A minibinder and its variants against an ASCH domain protein

The target is an ASCH domain-containing protein from Bacteroidota: MKEKKIKTYVITLSKTFMKGHPKEGQPTNFREKFLNGEKIHTIRGNYELWAKRIKEVQEGKAILSVRDWSEKAYRSPQVIIKDLTANDKIGCQKLTFENGKFEAQFVDGNYSYTVLETPAKNDGLSFDDFKAWFKAYPLTKPMAIIQFTGFRY

The starting design is a 92-residue minibinder: QSIEELDDFAEEVAGYFEPGFNPDPTEDEEDDDDDFVLPGLSEAVVRRAERRLRELERMWARMSPEDRRRSARLMRNIRRMVRVLRRLVDRQ

Here is the predicted structure of the unmutated complex.
């Protein structure tokens, strides 16, 4: 067991909209939005995994490395945009959907219909692009809102 | 066409992972393999991916040395993604 080694957990920001999205292949501009403070979080499908990882970063046992691909994905090295540590006050909040319905969102157990549009903006997406992005996910499982800042819903 | 077939397959396989999955971690990155939850992953999907990988390995071996060099990272990442899919389906 490697008690003193600092772990690195990687978040890779998509440079283009994913396959199946209406804007498939178009630039997301997530790197610029992250650097200018517009994109303050990202959302991932495995809440239990990310809650554990983010807790380790908060405890100083790991870092969260935000990256994107230098060129085409899987053919090029990743580029570190910024490494986040406990000093960045990052967090992980639980996003759930009642009955698998996108419009029935809860963040950490608190229902808020109006929060729906705010999470899209904070994720660096228009509401329509945000909705389309998450159509591919099974909304019956908790998702992780990985907060890059001290902001909390 | 040959490199594009590798690209097409990489995109197809990557679709079973969360956005941002890193198939080529560095020494400083997490040692654990992968805890990602993959919707729609099945034995049939992985068998199809493994068959396609064998076809692509044969194609890659016949490519020019220059094309092999240009696509070596891509091919390595494809191999890792398919191995991770196999491991995850076996854990189900």
């Amino acid at each position: 067991m490697k008690e003193k080694k600092i772990k690195t957990y990687v978040i890779t920001l998509s440079k283009t909209f994913m396959k199946g999205h209406p804007k498939e292949g178009q630039p997301t501009n997530f790197r610029e939005k992250f650097l200018n403070g517009e994109k303050i979080h990202t959302i991932r499908g495995n809440y239990e995994l990310w809650a554990k990882r983010i807790k380790e970063v908060q405890e100083g046992k790991a870092i969260l490395s935000v990256r994107d691909w230098s060129e085409k994905a899987y053919r090029s090295p990743q580029v570190i945009i910024k490494d986040l540590t406990a000093n960045d006050k990052i967090g992980c909040q639980k996003l759930t959907f009642e009955n698998g319905k996108f419009e029935a969102q809860f963040v950490d157990g608190n229902y808020s219909y109006t929060v729906l549009e705010t999470p899209a903006k904070n994720d660096g997406l228009s509401f329509d692009d945000f909705k389309a992005w998450f159509k591919a996910y099974p909304l019956t499982k908790p998702m992780a809102i990985i907060q890059f800042t001290g902001f909390r819903y | 066409q040959s490199i594009e077939e590798l690209d097409d397959f990489a995109e197809e396989v990557a679709g079973y992972f969360e956005p941002g999955f890193n198939p080529d971690p560095t020494e400083d990155e997490e040692d654990d393999d992968d805890d990602f939850v993959l919707p729609g992953l099945s034995e049939a999907v992985v068998r199809r991916a493994e068959r396609r990988l064998r076809e692509l390995e044969r194609m890659w071996a016949r490519m020019s040395p220059e094309d092999r060099r240009r696509s070596a990272r891509l091919m390595r990442n494809i191999r890792r993604m398919v191995r991770v899919l196999r491991r995850l389906v076996d854990r189900q």

All structures and effects on binding described here are computed, not measured.

The binder meets the target with two helices and a long loop. Helices 1 and 3 gather around the target loop bearing Y74 and R75. Binder D7 forms a salt bridge with R75, A14 rests against Y74, and N77 hydrogen-bonds to that tyrosine's backbone. Binder R73 lies against the same arginine, and L74 touches both target residues.

In the binder's loop, E18 lies against target R44 and Y137, hydrogen-bonding to Y137 and the backbone of G45. Binder P23 meets target W69 and Y74, and binder P39 meets target P138. Binder E29 and E30 run along the target strand from T8 to V10, with E29 also forming a salt bridge to target R67. Each variant is compared with the reference, the best design so far, beginning with this one.

1. E27→D is predicted to strengthen binding greatly. Binder E27 only grazes target K5, and the shorter aspartate has no steady partner. Elsewhere, hydrogen bonds appear from the binder's G20 backbone to target S14 and from binder N22 to target Q78, and binder R73 reaches target P77. Binder E29 gives up target V10 and R67, and E30 leaves target Y9. The benefit may therefore come from the loop settling differently. This variant becomes the reference.

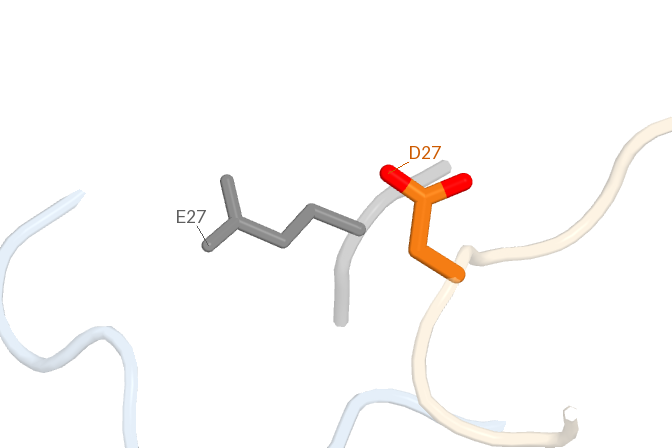
E27→D, with the old binder laid onto the new pose; close-ups show old side chains in gray, new ones in orange and target residues in blue, though none is near enough here. Only one of the repeated predictions is pictured each time, with dashes for its possible hydrogen bonds; a bond that most other predictions lack is treated as absent in the text.

2. E18→I sharply weakens predicted binding. The variant cannot be placed reliably on the target, so its contacts are unknown. An isoleucine side chain cannot reproduce glutamate's hydrogen bonds to target G45 and Y137, which is a likely cause.

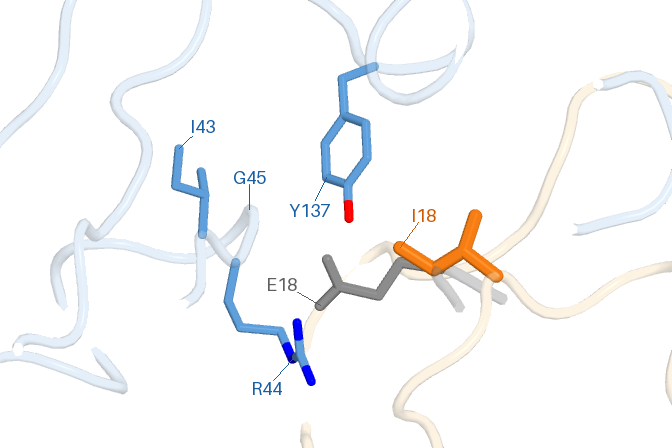
E18→I beside target R44, G45 and Y137.

3. Together, E18→N and P39→M are predicted to weaken binding greatly. Asparagine keeps the hydrogen bond to target Y137 but loses the one to G45, and no longer rests against R44 or Y137. Methionine touches target P138 as proline does. The shorter, uncharged residue at 18 is the likelier cause, although the two mutations are not separated.

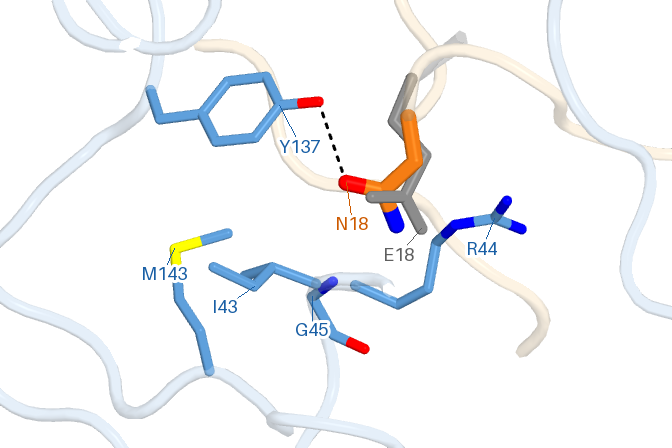
E18→N among target R44, G45, Y137 and M143.

4. With F36→L, modelled binding is much weaker. In the reference, this loop phenylalanine lies across target G45, Y137 and P138; the variant has no dependable structure on the target. Leucine is also hydrophobic, so the patch probably needs the breadth of a flat aromatic ring.

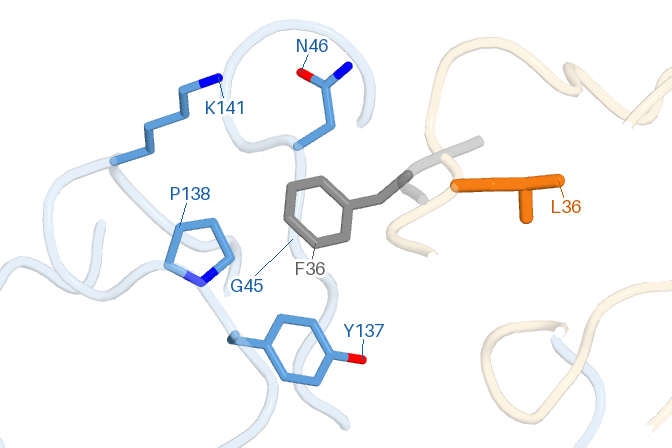
F36→L near target G45, N46, Y137 and P138.

5. P19→W is expected to weaken binding severely. The binder's proline nestles against target M18, W133 and Y137, and with tryptophan the arrangement becomes uncertain. A bulky side chain may crowd this hydrophobic site while removing proline's restraint on the loop backbone.

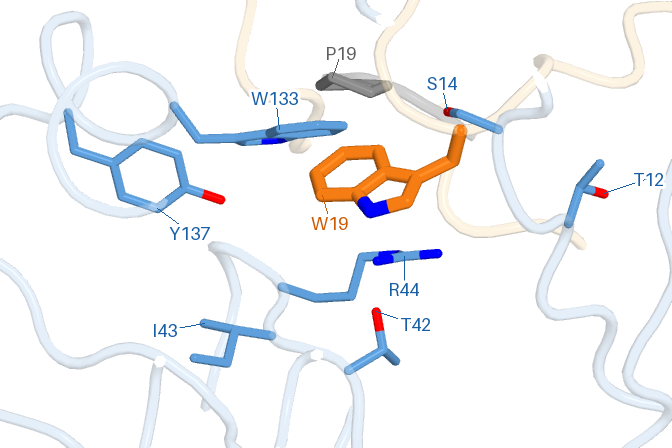
P19→W with target S14, R44, W133 and Y137.

6. A large loss of predicted binding follows E11→Q in helix 1. Glutamate only brushes target K72, and the variant yields no trustworthy pose. Glutamine has a similar size but no charge, so electrostatic attraction might matter, though so faint a contact does not explain the size of the loss.

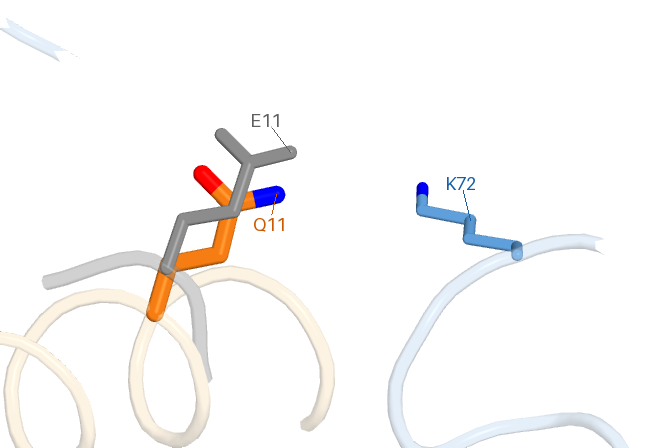
E11→Q beside target K72.

7. N77→S, in helix 3, is predicted to weaken binding greatly. Asparagine hydrogen-bonds to the backbone of target Y74. Serine is also polar but may be too short to reach, an idea the variant's uncertain placement leaves unchecked.

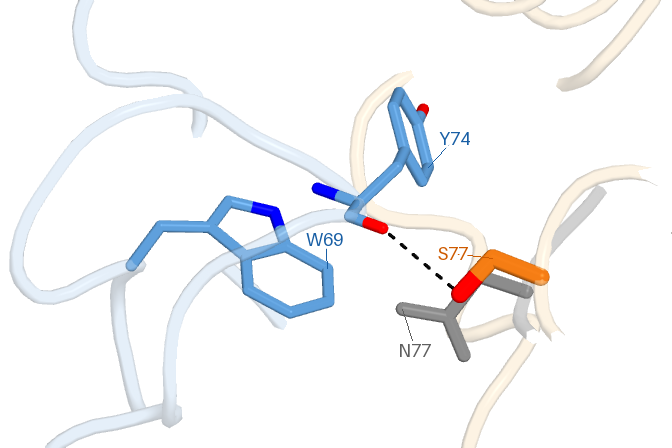
N77→S near target W69 and Y74.

8. E18→L leaves computed binding far weaker, with no reliable pose. Like isoleucine, leucine offers a hydrocarbon where glutamate hydrogen-bonds to target G45 and Y137. Similar results from two differently branched side chains point to the missing polar group more than to shape.

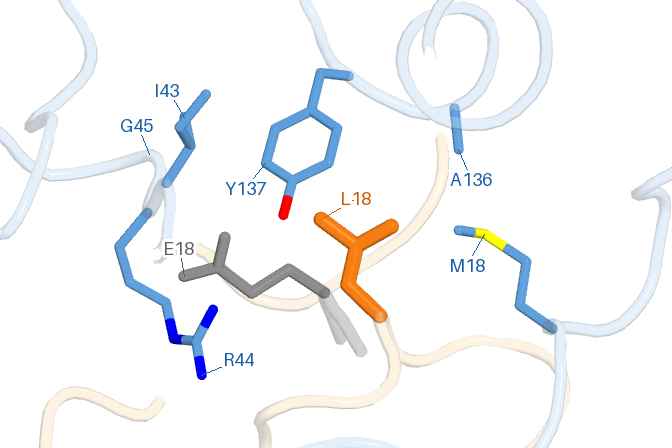
E18→L among target R44, G45, A136 and Y137.

9. The pair I3→Q and P19→Y is predicted to weaken binding severely. In the reference, I3 in helix 1 only skims target R75, whereas P19 fits against target M18, W133 and Y137. The new contacts cannot be determined. The tryptophan result casts suspicion on another large ring at 19, but the mutation at 3 may contribute.

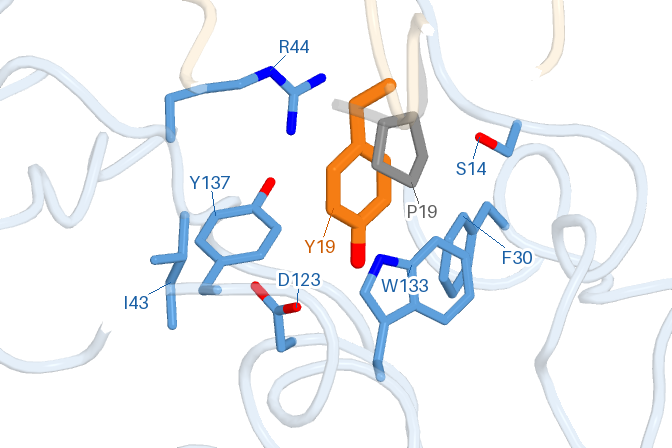
P19→Y with target S14, R44, W133 and Y137.

10. The pair E29→D and D35→E is predicted to strengthen binding. Binder E29 lightly touches target T8 and Y9, while D29 has no steady contact, and neither residue at 35 has one. Elsewhere, binder D24 comes to rest on target W69, and binder M81 leaves target Y74. Both mutations keep the loop's charge and may adjust its shape, but the contacts give no clear explanation and neither can be credited alone. Both are carried into the new reference.

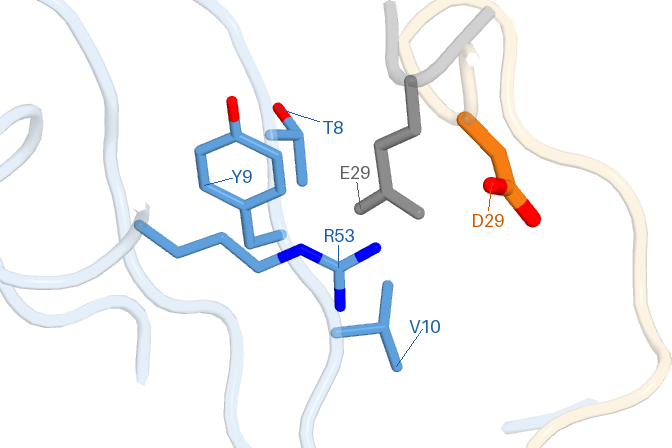
E29→D near target T8, Y9, V10 and R53.

11. P19→I greatly weakens modelled binding, and the complex becomes uncertain. Isoleucine is hydrophobic and smaller than the aromatic replacements, yet it cannot stand in for proline against target M18, W133 and Y137. This suggests that proline's compact ring or backbone restraint is what counts.

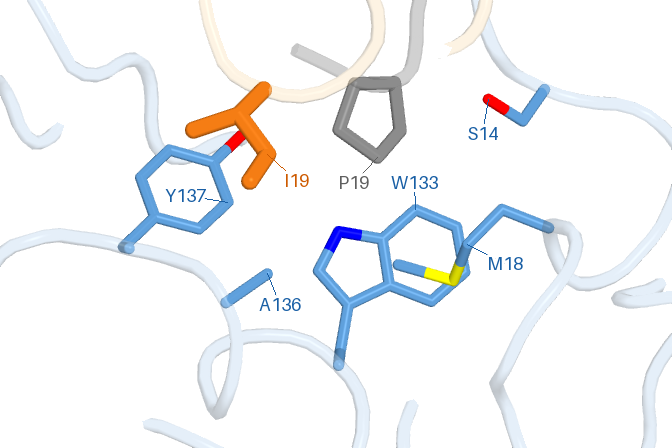
P19→I, laid onto the earlier design's pose, with target M18, W133 and Y137.

12. For D24→M, the prediction is much weaker binding. The loop aspartate lies against target W69, and no credible placement emerges with methionine. Although a hydrophobic side chain might seem a natural partner for tryptophan, this position appears to prefer a charged or polar group.

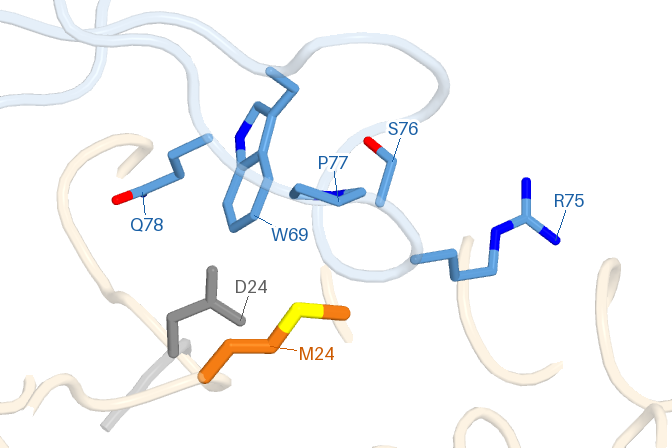
D24→M near target W69, R75 and Q78.

13. D28→E is predicted to weaken binding greatly. Aspartate lies along target K7 and hydrogen-bonds to the T8 backbone; glutamate instead forms a salt bridge with target K5. Binder D24 also loses target W69, and binder F36 loses target Y137 and P138. The longer side chain may pull the loop out of position, costing more than the salt bridge returns.

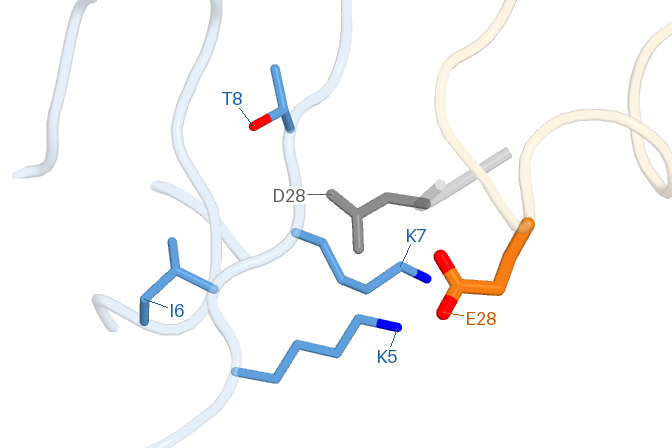
D28→E beside target K5, I6, K7 and T8.

14. Predicted binding falls steeply with N77→L, and the binder's position is unresolved. Leucine is close to asparagine in size, but its side chain cannot hydrogen-bond to the target Y74 backbone. Together with the serine result, this suggests a need for both polarity and reach.

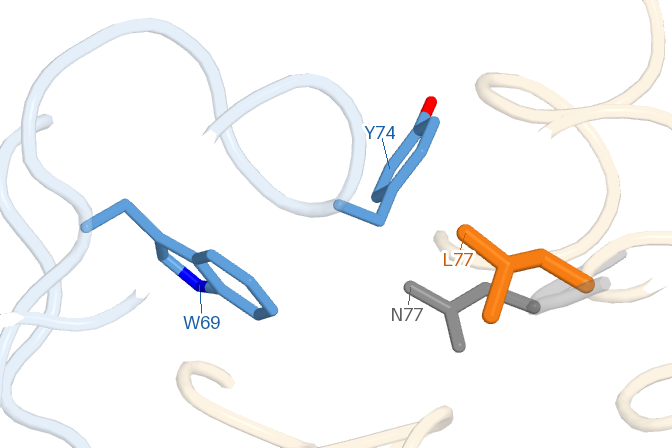
N77→L near target W69 and Y74.

15. A14→L, in helix 1, is expected to weaken binding. Both side chains touch target Y74. However, binder D7 shifts its close contact from target K72 to R75, and binder N22 loses target V10. The extra bulk may nudge the helix and neighbouring loop out of their best fit.

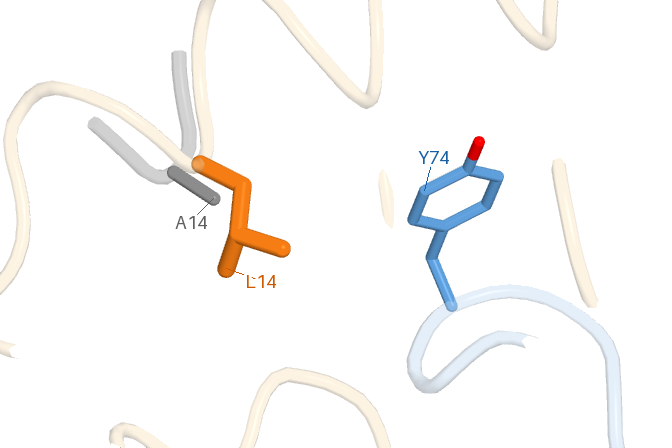
A14→L beside target Y74.

16. D24→E is predicted to strengthen binding. Glutamate keeps the contact with target W69 and also reaches Q78, although binder D28 loses its hydrogen bond to the target T8 backbone. Given the methionine result, added length seems to help when the acidic group is retained. This variant becomes the reference.

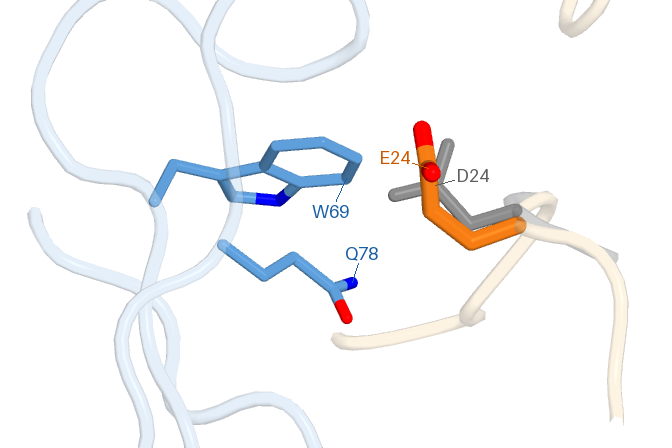
D24→E with target W69 and Q78.

The best design overall carries D24→E, E27→D, E29→D and D35→E, and is predicted to bind far more strongly than the start: QSIEELDDFAEEVAGYFEPGFNPEPTDDDEDDDDEFVLPGLSEAVVRRAERRLRELERMWARMSPEDRRRSARLMRNIRRMVRVLRRLVDRQ

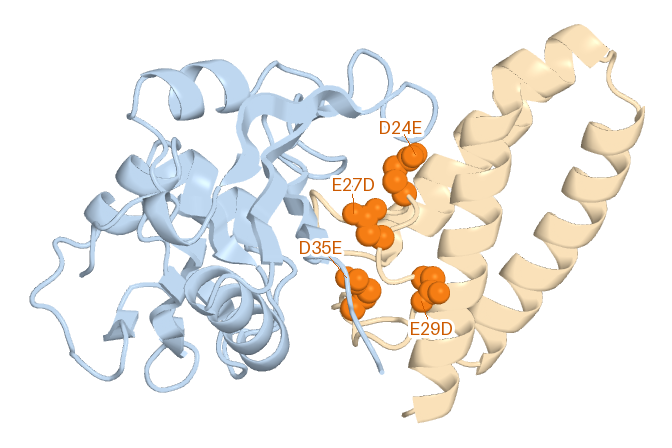
The final complex, with the target pale blue, the binder pale orange and side chains that differ from the start as orange spheres.

In this confidently modelled interface, the predictions favor a closely fitted binder loop around target Y137. That means glutamate at 18 for hydrogen bonds to target G45 and Y137, proline at 19 against target M18 and W133, and phenylalanine at 36 across target G45, N46, Y137 and P138. Binder L38 and P39 extend this patch. Around target Y74 and R75, they favor a small alanine at 14 and a hydrogen-bonding asparagine at 77, alongside the salt bridge from binder D7 and a glutamate at 11 near target K72.

Among the loop's acidic residues, length matters even when charge is unchanged. The predictions favor glutamate at 24, reaching target W69 and Q78, and aspartate at 27 and 28. Binder D29 and E35 are supported only as a pair, with E35 forming a salt bridge to target R53 in the final complex. The changes to avoid, on these predictions, are hydrophobic replacements at 18, 24 or 77, a shorter side chain at 77, extra bulk at 14, a longer acid at 28, and loss of the charge at 11, the proline at 19 or the aromatic ring at 36.